Editing a minibinder against a phage polynucleotide kinase domain

The target is the polynucleotide kinase PNKP phosphatase domain-containing protein from an uncultured Caudovirales phage, or possibly one domain of it.

Target sequence: MSSKNNDFELQQPLHKRNKTVVFDLDGTLADDMKYEKHHKVRHEGFAKEALNVNTNEDIVNKLRKAKTSGNNVVILTARSAHYRDETKKWLHKNEIPYDALVMRPTDNTEKDKKVKRELLEEDILPKFNVDKAYDDKKKNVKMFDKLGIDAKRVK

Starting minibinder: EREEVLAEARSMGAEEAFDYFSDDRVDLLLEEAYRAISREKNPRDFRAFVRLRRVLSEGERSSPEDRRLARAFLLRALRRMLQ

In silico complex, binder last:
């Protein structure tokens, strides 16, 4: 019953006992997308931007430090899995290591906070010892705080 | 393979499964216990499980009392799962 959306994908074997740091993508690891969001249907303009968006280098460096310190890294994003291939290419191009990429299911049109909470509860918490999270939205930081997860807001 | 771990846990008591399984098998039982307790969507249950995983991860850095309480909580969750 873990991921129903085929968007949960492991890159390397997990060390389940290790602490895990969760990172948001848009506005956190990457600058905000300028193209309008398209949840239901793949949009090629958005897809092209997803390949080319600039990194937020400060946050990417925190991710790399977490990884080299022995943490699992999970990327949790409300970006639609319609753009999974572009997202994976962008992560690889920018040398961003991760253990899991968890994205909005292609049939999901819920608000960002709600879909992230569901993905966290259903796909992340059962498998990972989540220690810390980074997200640029106050609502999402509060969501992590309510679960006892130390969350840092990215400006 | 997941079904095999659950079948073995069912043939033991929850306490025995925790004590005799490898770390990887305990992790599988933790996932199943999480799914059993999370059905109610109670925020306290999610927070308690996050804390439990943290205590298990810290090992000897945790106080003996914290480890005892975490173990008792885990065994209660596993018993619900294995009924």
């Amino acid at each position: 019953m873990s991921s129903k959306n085929n968007d949960f994908e492991l890159q390397q074997p997990l060390h389940k006992r290790n602490k895990t740091v969760v990172f948001d993508l848009d506005g956190t690891l990457a600058d905000d997308m300028k193209y309008e969001k398209h949840h239901k249907v793949r949009h090629e303009g958005f897809a092209k931007e997803a390949l080319n968006v600039n990194t937020n280098e400060d946050i990417v460096n925190k991710l790399r430090k977490a990884k080299t310190s022995g943490n699992n890294v999970v990327i949790l994003t409300a970006r639609s899995a319609h753009y999974r291939d572009e997202t994976k290419k962008w992560l690889h191009k920018n040398e961003i290591p991760y253990d899991a990429l968890v994205m909005r299911p292609t049939d999901n049109t819920e608000k960002d906070k709600k879909v992230k909470r569901e993905l966290l509860e259903e796909d992340i918490l059962p498998k990972f010892n989540v220690d810390k999270a980074y997200d640029d939205k106050k609502k999402n930081v509060k969501m992590f705080d309510k679960l006892g997860i130390d969350a840092k807001r990215v400006k | 393979e997941r079904e095999e771990v659950l079948a073995e846990a069912r043939s033991m008591g929850a306490e025995e499964a925790f004590d005799y399984f490898s770390d990887d098998r305990v992790d599988l039982l933790l996932e199943e216990a999480y799914r059993a307790i999370s059905r109610e969507k109670n925020p306290r249950d999610f927070r308690a499980f996050v804390r439990l995983r943290r205590v298990l991860s810290e090992g000897e850095r945790s106080s003996p009392e914290d480890r005892r309480l975490a173990r008792a909580f885990l065994l209660r969750a596993l018993r619900r799962m294995l009924q």

Every structure and outcome here comes from a structure prediction model, and binding was never measured.

Q: What does Arg53Gln, in the binder's fourth helix, do to the starting design?

A: It is predicted to destabilize the complex. Arg53 hydrogen-bonds to the backbone of target Pro126 and rests against target Asn129. With glutamine, the model cannot place the binder reliably, so the new contacts are unknown. The shorter side chain may fail to reach that backbone. The starting design stays.

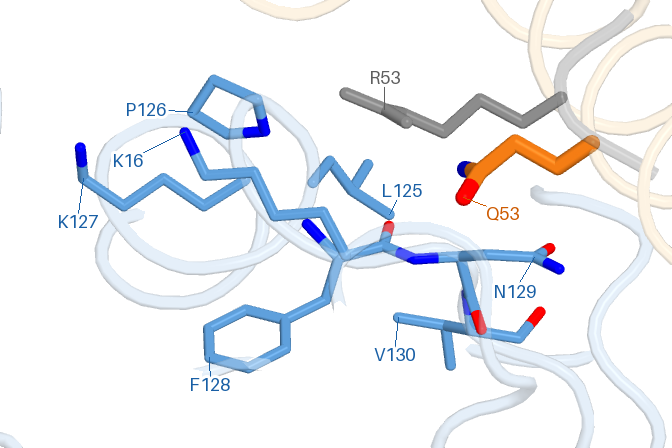
Arg53Gln laid onto the earlier pose near target Pro126 and Asn129, with the old side chain gray, the new one orange and target residues blue. Here and below, any dashes link polar atoms that lie close in one sampled model; the discussion ignores those that don't recur across predictions.

Q: How does the binder fare with Tyr34Val in its third helix?

A: It is far less likely to bind, by the model. Tyr34 lies against target Glu121, Leu125 and Pro126 and hydrogen-bonds to the Glu121 backbone. Valine is too short to cover that surface and has no hydroxyl, which may explain why no trustworthy pose emerges. Tyrosine stays.

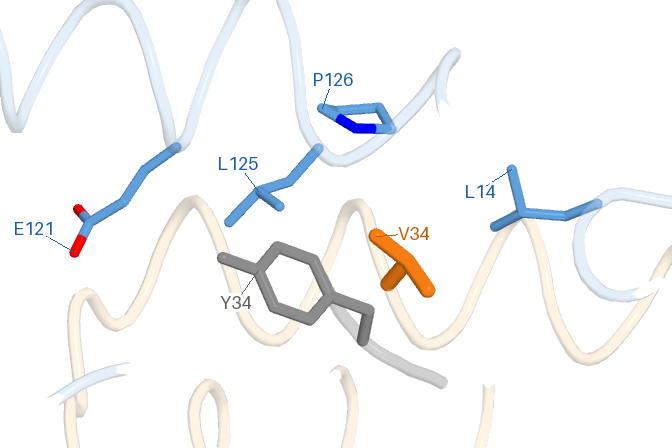
Tyr34Val with target Glu121, Leu125 and Pro126.

Q: What follows from Phe49Trp in the fourth helix?

A: The edit is predicted to stabilize the complex greatly. Phe49 only grazes target Leu125, whereas tryptophan presses against it and hydrogen-bonds to its backbone. The indole offers a broader face and an NH donor, both plausible sources of the gain. Binder Val50 loses touch with Leu125, and binder Arg35 no longer sits near the like charge of target Lys127. This becomes the best design so far.

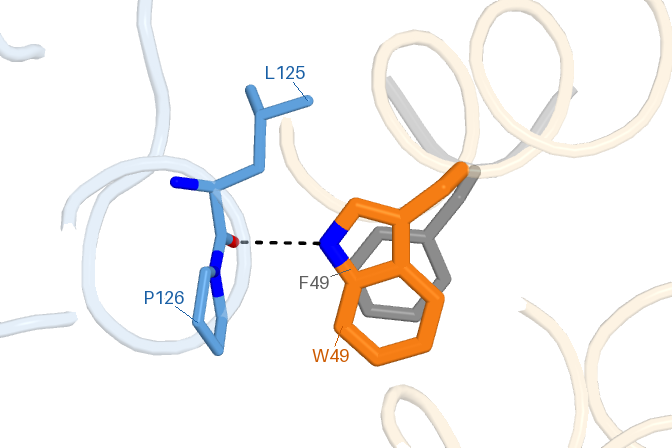
Phe49Trp beside target Leu125 and Pro126.

Q: With Trp49 in place, what does Val26Asp do in the third helix?

A: It makes binding less likely, by the model. Val26 just brushes target Arg17, and aspartate forms no lasting contact with the target, although binder Arg53 gains a hydrogen bond to the target's Leu125 backbone. The contacts do not explain the decline, though aspartate's poor fit to helices might contribute. Valine stays.

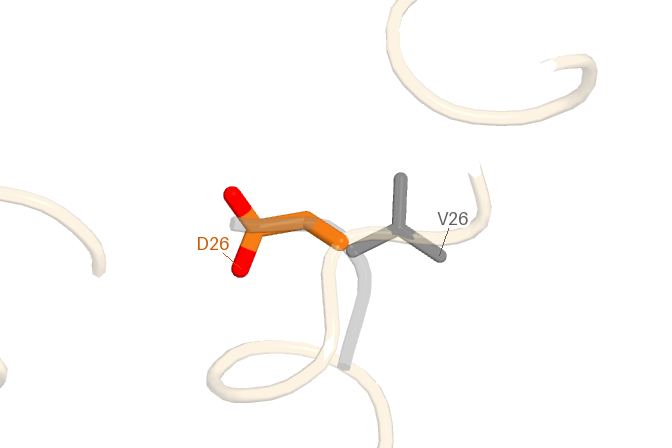
Val26Asp, with the old binder laid onto the new pose and no target residue near enough to draw.

Q: What is the effect of Val50Arg in the fourth helix?

A: The complex is predicted to be strongly destabilized. Val50 nestles against target Ile149, a pairing of small hydrophobic surfaces. The arginine variant has no dependable pose, perhaps because a long side chain cannot fit where valine does. The edit is dropped.

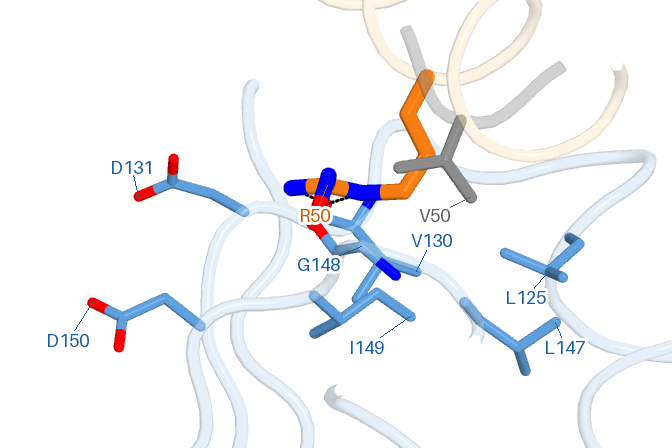
Val50Arg among target Leu125, Leu147, Gly148 and Ile149.

Q: How does Arg47Lys, also in the fourth helix, compare with the best design so far?

A: The predicted stability is essentially unchanged. Arg47 hydrogen-bonds to the backbone of target Asp145 and Lys146 and leans on target Leu147. Lysine keeps only the Leu147 contact, suggesting that those hydrogen bonds add little. With no gain, arginine stays.

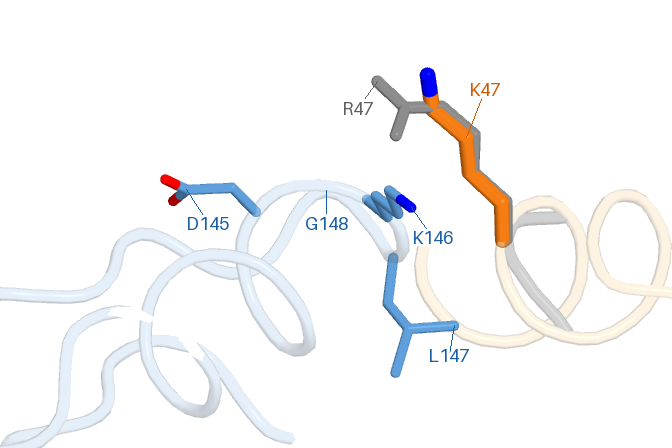
Arg47Lys next to target Asp145, Lys146 and Leu147.

Q: What happens with Asp23Gln in the third helix?

A: The binder is about as likely to bind as before, by the model. Asp23 has only a glancing contact with target Arg17 in the best design so far. Glutamine lies against target Pro13 in a shifted pose, so the negative charge seems dispensable here. The edit is not carried forward.

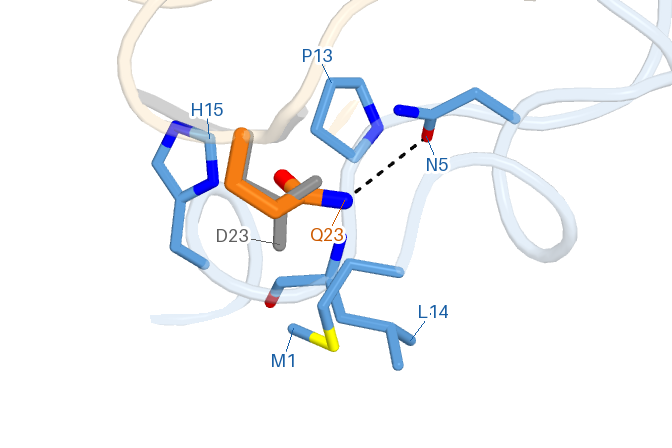
Asp23Gln near target Pro13, Leu14 and His15, with the old binder laid onto the new pose.

Q: What does Tyr34Trp do in the third helix?

A: It is predicted to destabilize the complex severely. Yet tryptophan repeats tyrosine's contacts with target Glu121, Leu125 and Pro126, including the backbone hydrogen bond. Binder Asp27 even gains a salt bridge to target Lys16, and binder Glu31 and Arg53 settle against target Lys127. The salt bridge from binder Lys41 to target Glu122 disappears, which may matter, but the contacts do not clearly account for so large a drop. Tyr34 stays.

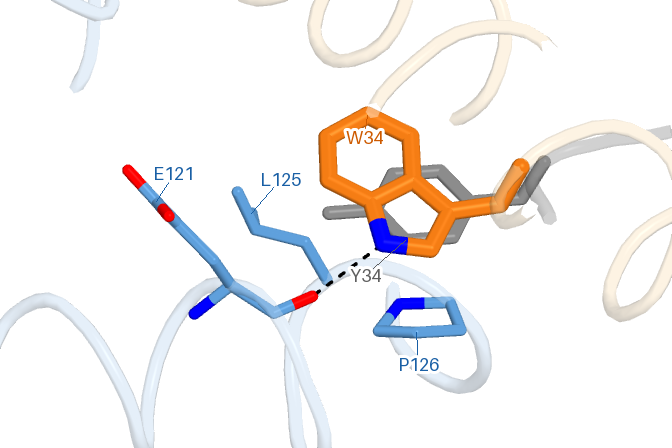
Tyr34Trp with target Glu121, Leu125 and Pro126.

Q: How does the design respond to Phe46Arg in the fourth helix?

A: Binding becomes less likely, by the model. Phe46 rests on target Glu121 and Leu147. Arginine stays against Glu121 and forms a salt bridge with it, but leaves Leu147. The pose shifts, and binder Lys41 parts from target Glu122. The new charge pair apparently cannot make up for the ring's fit, so phenylalanine stays.

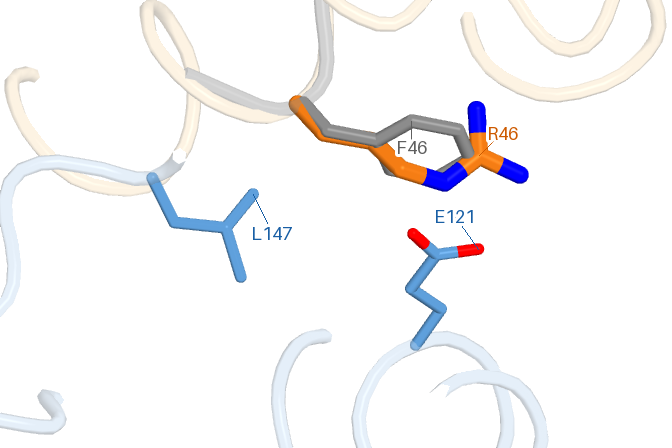
Phe46Arg with target Glu121 and Leu147, the old binder laid onto the new pose.

Q: What comes of Val50Phe in the fourth helix?

A: The variant is much less likely to bind, by the model. In place of valine's contact with target Ile149, there is no reliable pose to inspect. Phenylalanine is hydrophobic and arginine is charged, yet both fare badly, which points to size as the shared problem. Val50 stays.

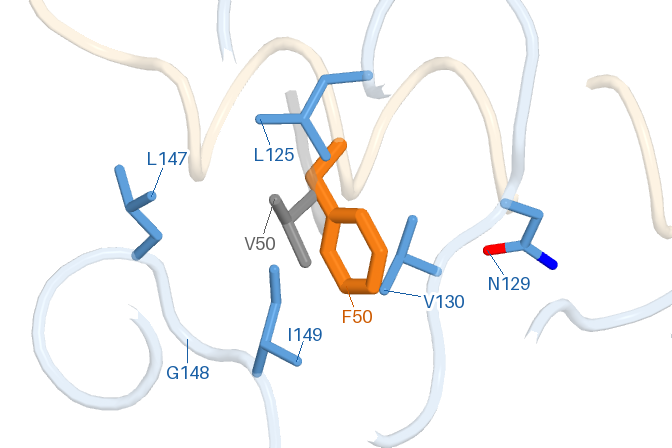
Val50Phe among target Leu125, Val130, Leu147 and Ile149.

Q: What does Arg53Gln do in this round, on a binder carrying Trp49?

A: It is predicted to stabilize the complex. Here Arg53 hydrogen-bonds to the backbone of target Lys16 and Pro126. Glutamine bonds instead to target Arg17 and keeps the contact with target Asn129. The pose shifts, bringing binder Phe18, Val26 and Leu30 against target Leu14, His15 and Arg17, respectively. Binder Asp27 leaves target Lys16, binder Ser57 loses its bond to the Arg17 backbone, and Trp49 keeps its hydrogen bond to target Leu125 but no longer lies against it.

The same edit was unfavorable in the starting design, so its effect depends on Trp49, which may hold the binder while it resettles. The binder with both edits becomes the best design so far.

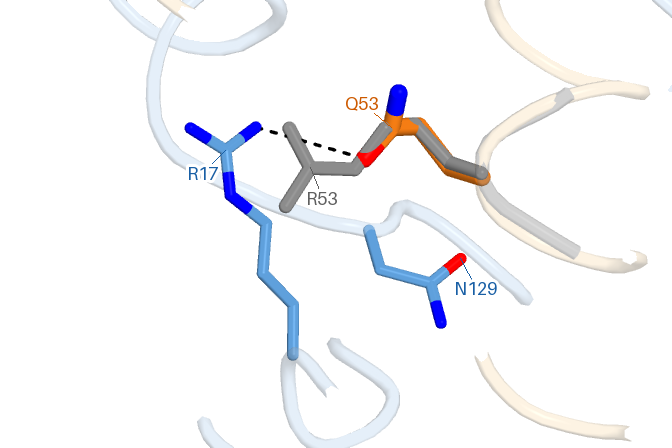
Arg53Gln with target Arg17 and Asn129, the old binder laid onto the new pose.

Q: What is the result of Lys41Arg, in the loop between the third and fourth helices?

A: The complex is destabilized in the prediction. Lys41 forms a salt bridge with target Glu122. Arginine keeps it and also pairs with target Glu121, but comes close to target Arg117, where repulsion may offset the gain. Binder Phe18 and Arg71 also stop resting on target Leu14 and Phe8, respectively. Lysine stays.

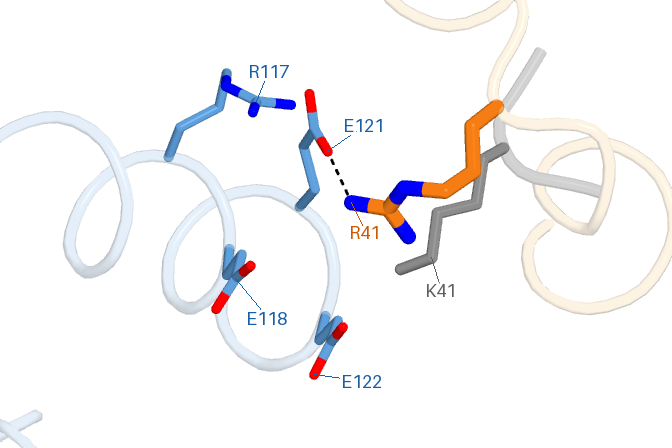
Lys41Arg near target Arg117, Glu121 and Glu122.

Q: How does Phe46Ile fare in the fourth helix?

A: By the model, it lowers the likelihood of binding. Phe46 now rests on target Glu121, while isoleucine touches both Glu121 and Leu147. However, binder Trp49 loses its hydrogen bond to target Leu125, binder Val50 leaves target Ile149, and binder Arg71 no longer lies against target Phe8. The branched side chain may seat the helix less well than the flat ring. Phe46 stays.

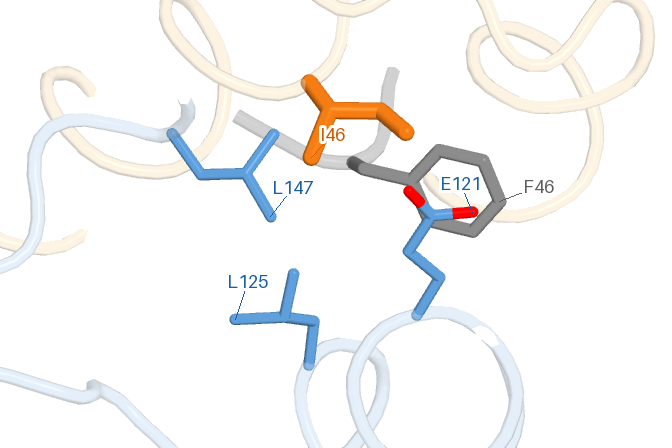
Phe46Ile with target Glu121, Leu125 and Leu147.

Q: What does Phe18Leu do in the second helix?

A: A large destabilization is predicted. Phe18 lies against target Leu14, but leucine makes no consistent target contact, and binder Leu30 also comes away from target Arg17. Hydrophobicity alone seems insufficient without the ring's reach. The edit is dropped.

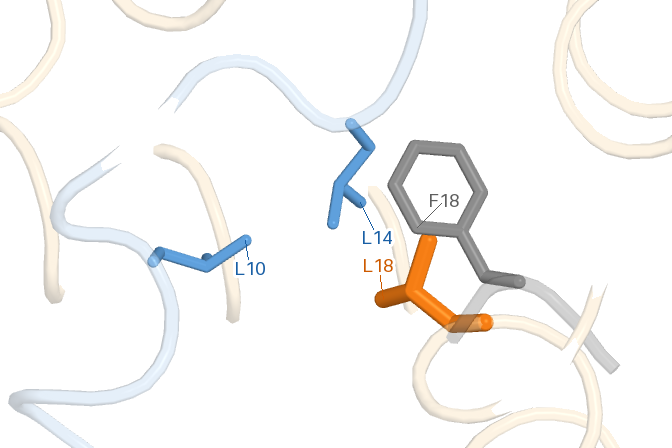
Phe18Leu near target Leu10 and Leu14.

Q: What happens with Arg71Tyr in the fifth helix?

A: The binder becomes far less likely to bind, by the model. Arg71 runs along target Phe8, Glu9 and Leu10 and hydrogen-bonds to the Phe8 backbone. Tyrosine finds no lasting partner. Binder Phe18, Leu30 and Glu31 stop resting on target Leu14, Arg17 and Lys127, respectively, although binder Lys41 gains a salt bridge to target Glu121. A long, flexible donor probably follows this target loop better than a stiff ring. Arginine stays.

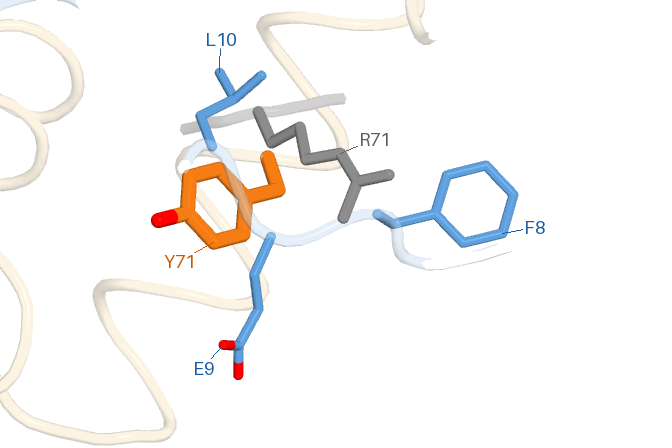
Arg71Tyr beside target Phe8, Glu9 and Leu10.

Q: What is the effect of Asp27Ala in the third helix?

A: It is predicted to destabilize the complex substantially. Asp27 hydrogen-bonds to target His15 and forms a salt bridge with target Arg17. Alanine can do neither and merely touches target Pro13. The carboxylate appears important to this basic stretch of the target, and it stays.

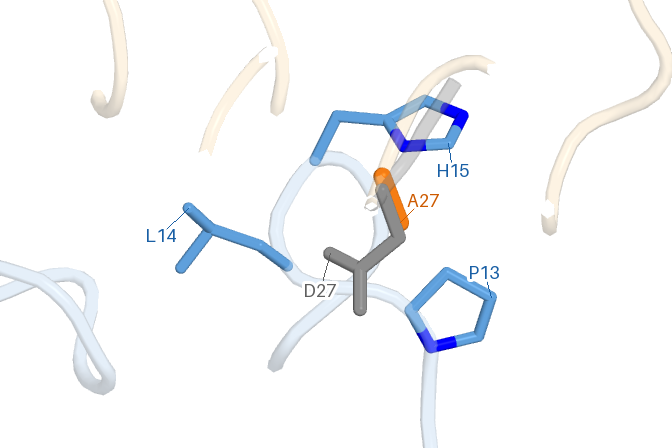
Asp27Ala near target Pro13, Leu14 and His15.

Q: How does Phe46Trp compare in the fourth helix?

A: Binding is much less likely, by the model. Phenylalanine sits against target Glu121, whereas the tryptophan variant cannot be placed with confidence. The larger ring may crowd the site. Given the arginine and isoleucine results, this position seems to select for phenylalanine's shape, and Phe46 stays.

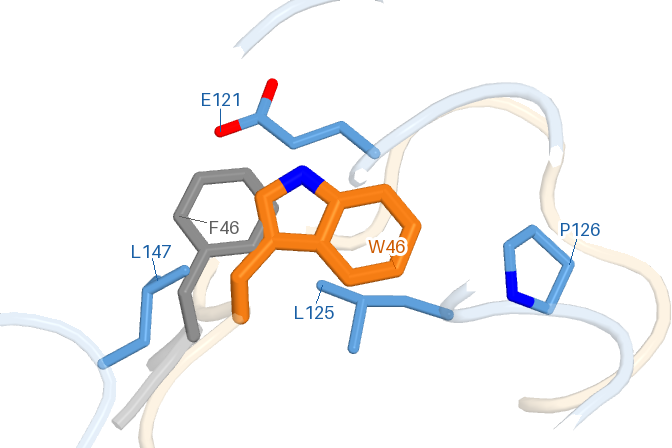
Phe46Trp among target Glu121, Leu125, Pro126 and Leu147.

The best design overall carries Phe49Trp and Arg53Gln. Its interface is confidently modelled, and it is predicted to be far more likely to bind than the starting design.

Final sequence: EREEVLAEARSMGAEEAFDYFSDDRVDLLLEEAYRAISREKNPRDFRAWVRLQRVLSEGERSSPEDRRLARAFLLRALRRMLQ

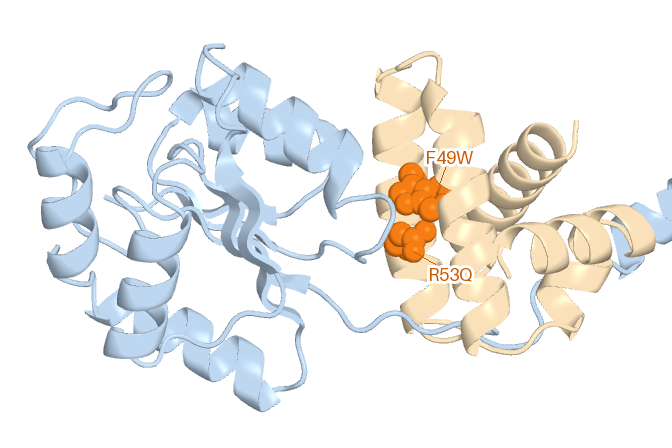
The final complex, with the target pale blue, the binder pale orange and the side chains that differ from the start as orange spheres.

Along target Glu121 to Pro126, the predictions favor aromatic binder residues of particular shapes: tyrosine at 34, phenylalanine at 46 and tryptophan at 49, whose NH can bond to the Leu125 backbone. They also favor a compact valine at binder position 50 against target Ile149, and lysine at 41 paired with target Glu122.

Along the target's Phe8 to Arg17 loop, the predictions favor binder Arg71 beside Phe8, binder Phe18 against Leu14, and the carboxylate of binder Asp27 facing His15 and Arg17. Neutral glutamine at binder position 53 is favored once Trp49 is present. Binder positions 23 and 47 tolerate the substitutions tried.

The predictions argue against bulk at binder position 50, tryptophan at 34 or 46, aspartate at 26, arginine at 41, tyrosine at 71, and smaller side chains at 18, 27, 34 or 46. They also give no assured reward for an added salt bridge, since several variants gain one while losing contacts elsewhere and come out behind.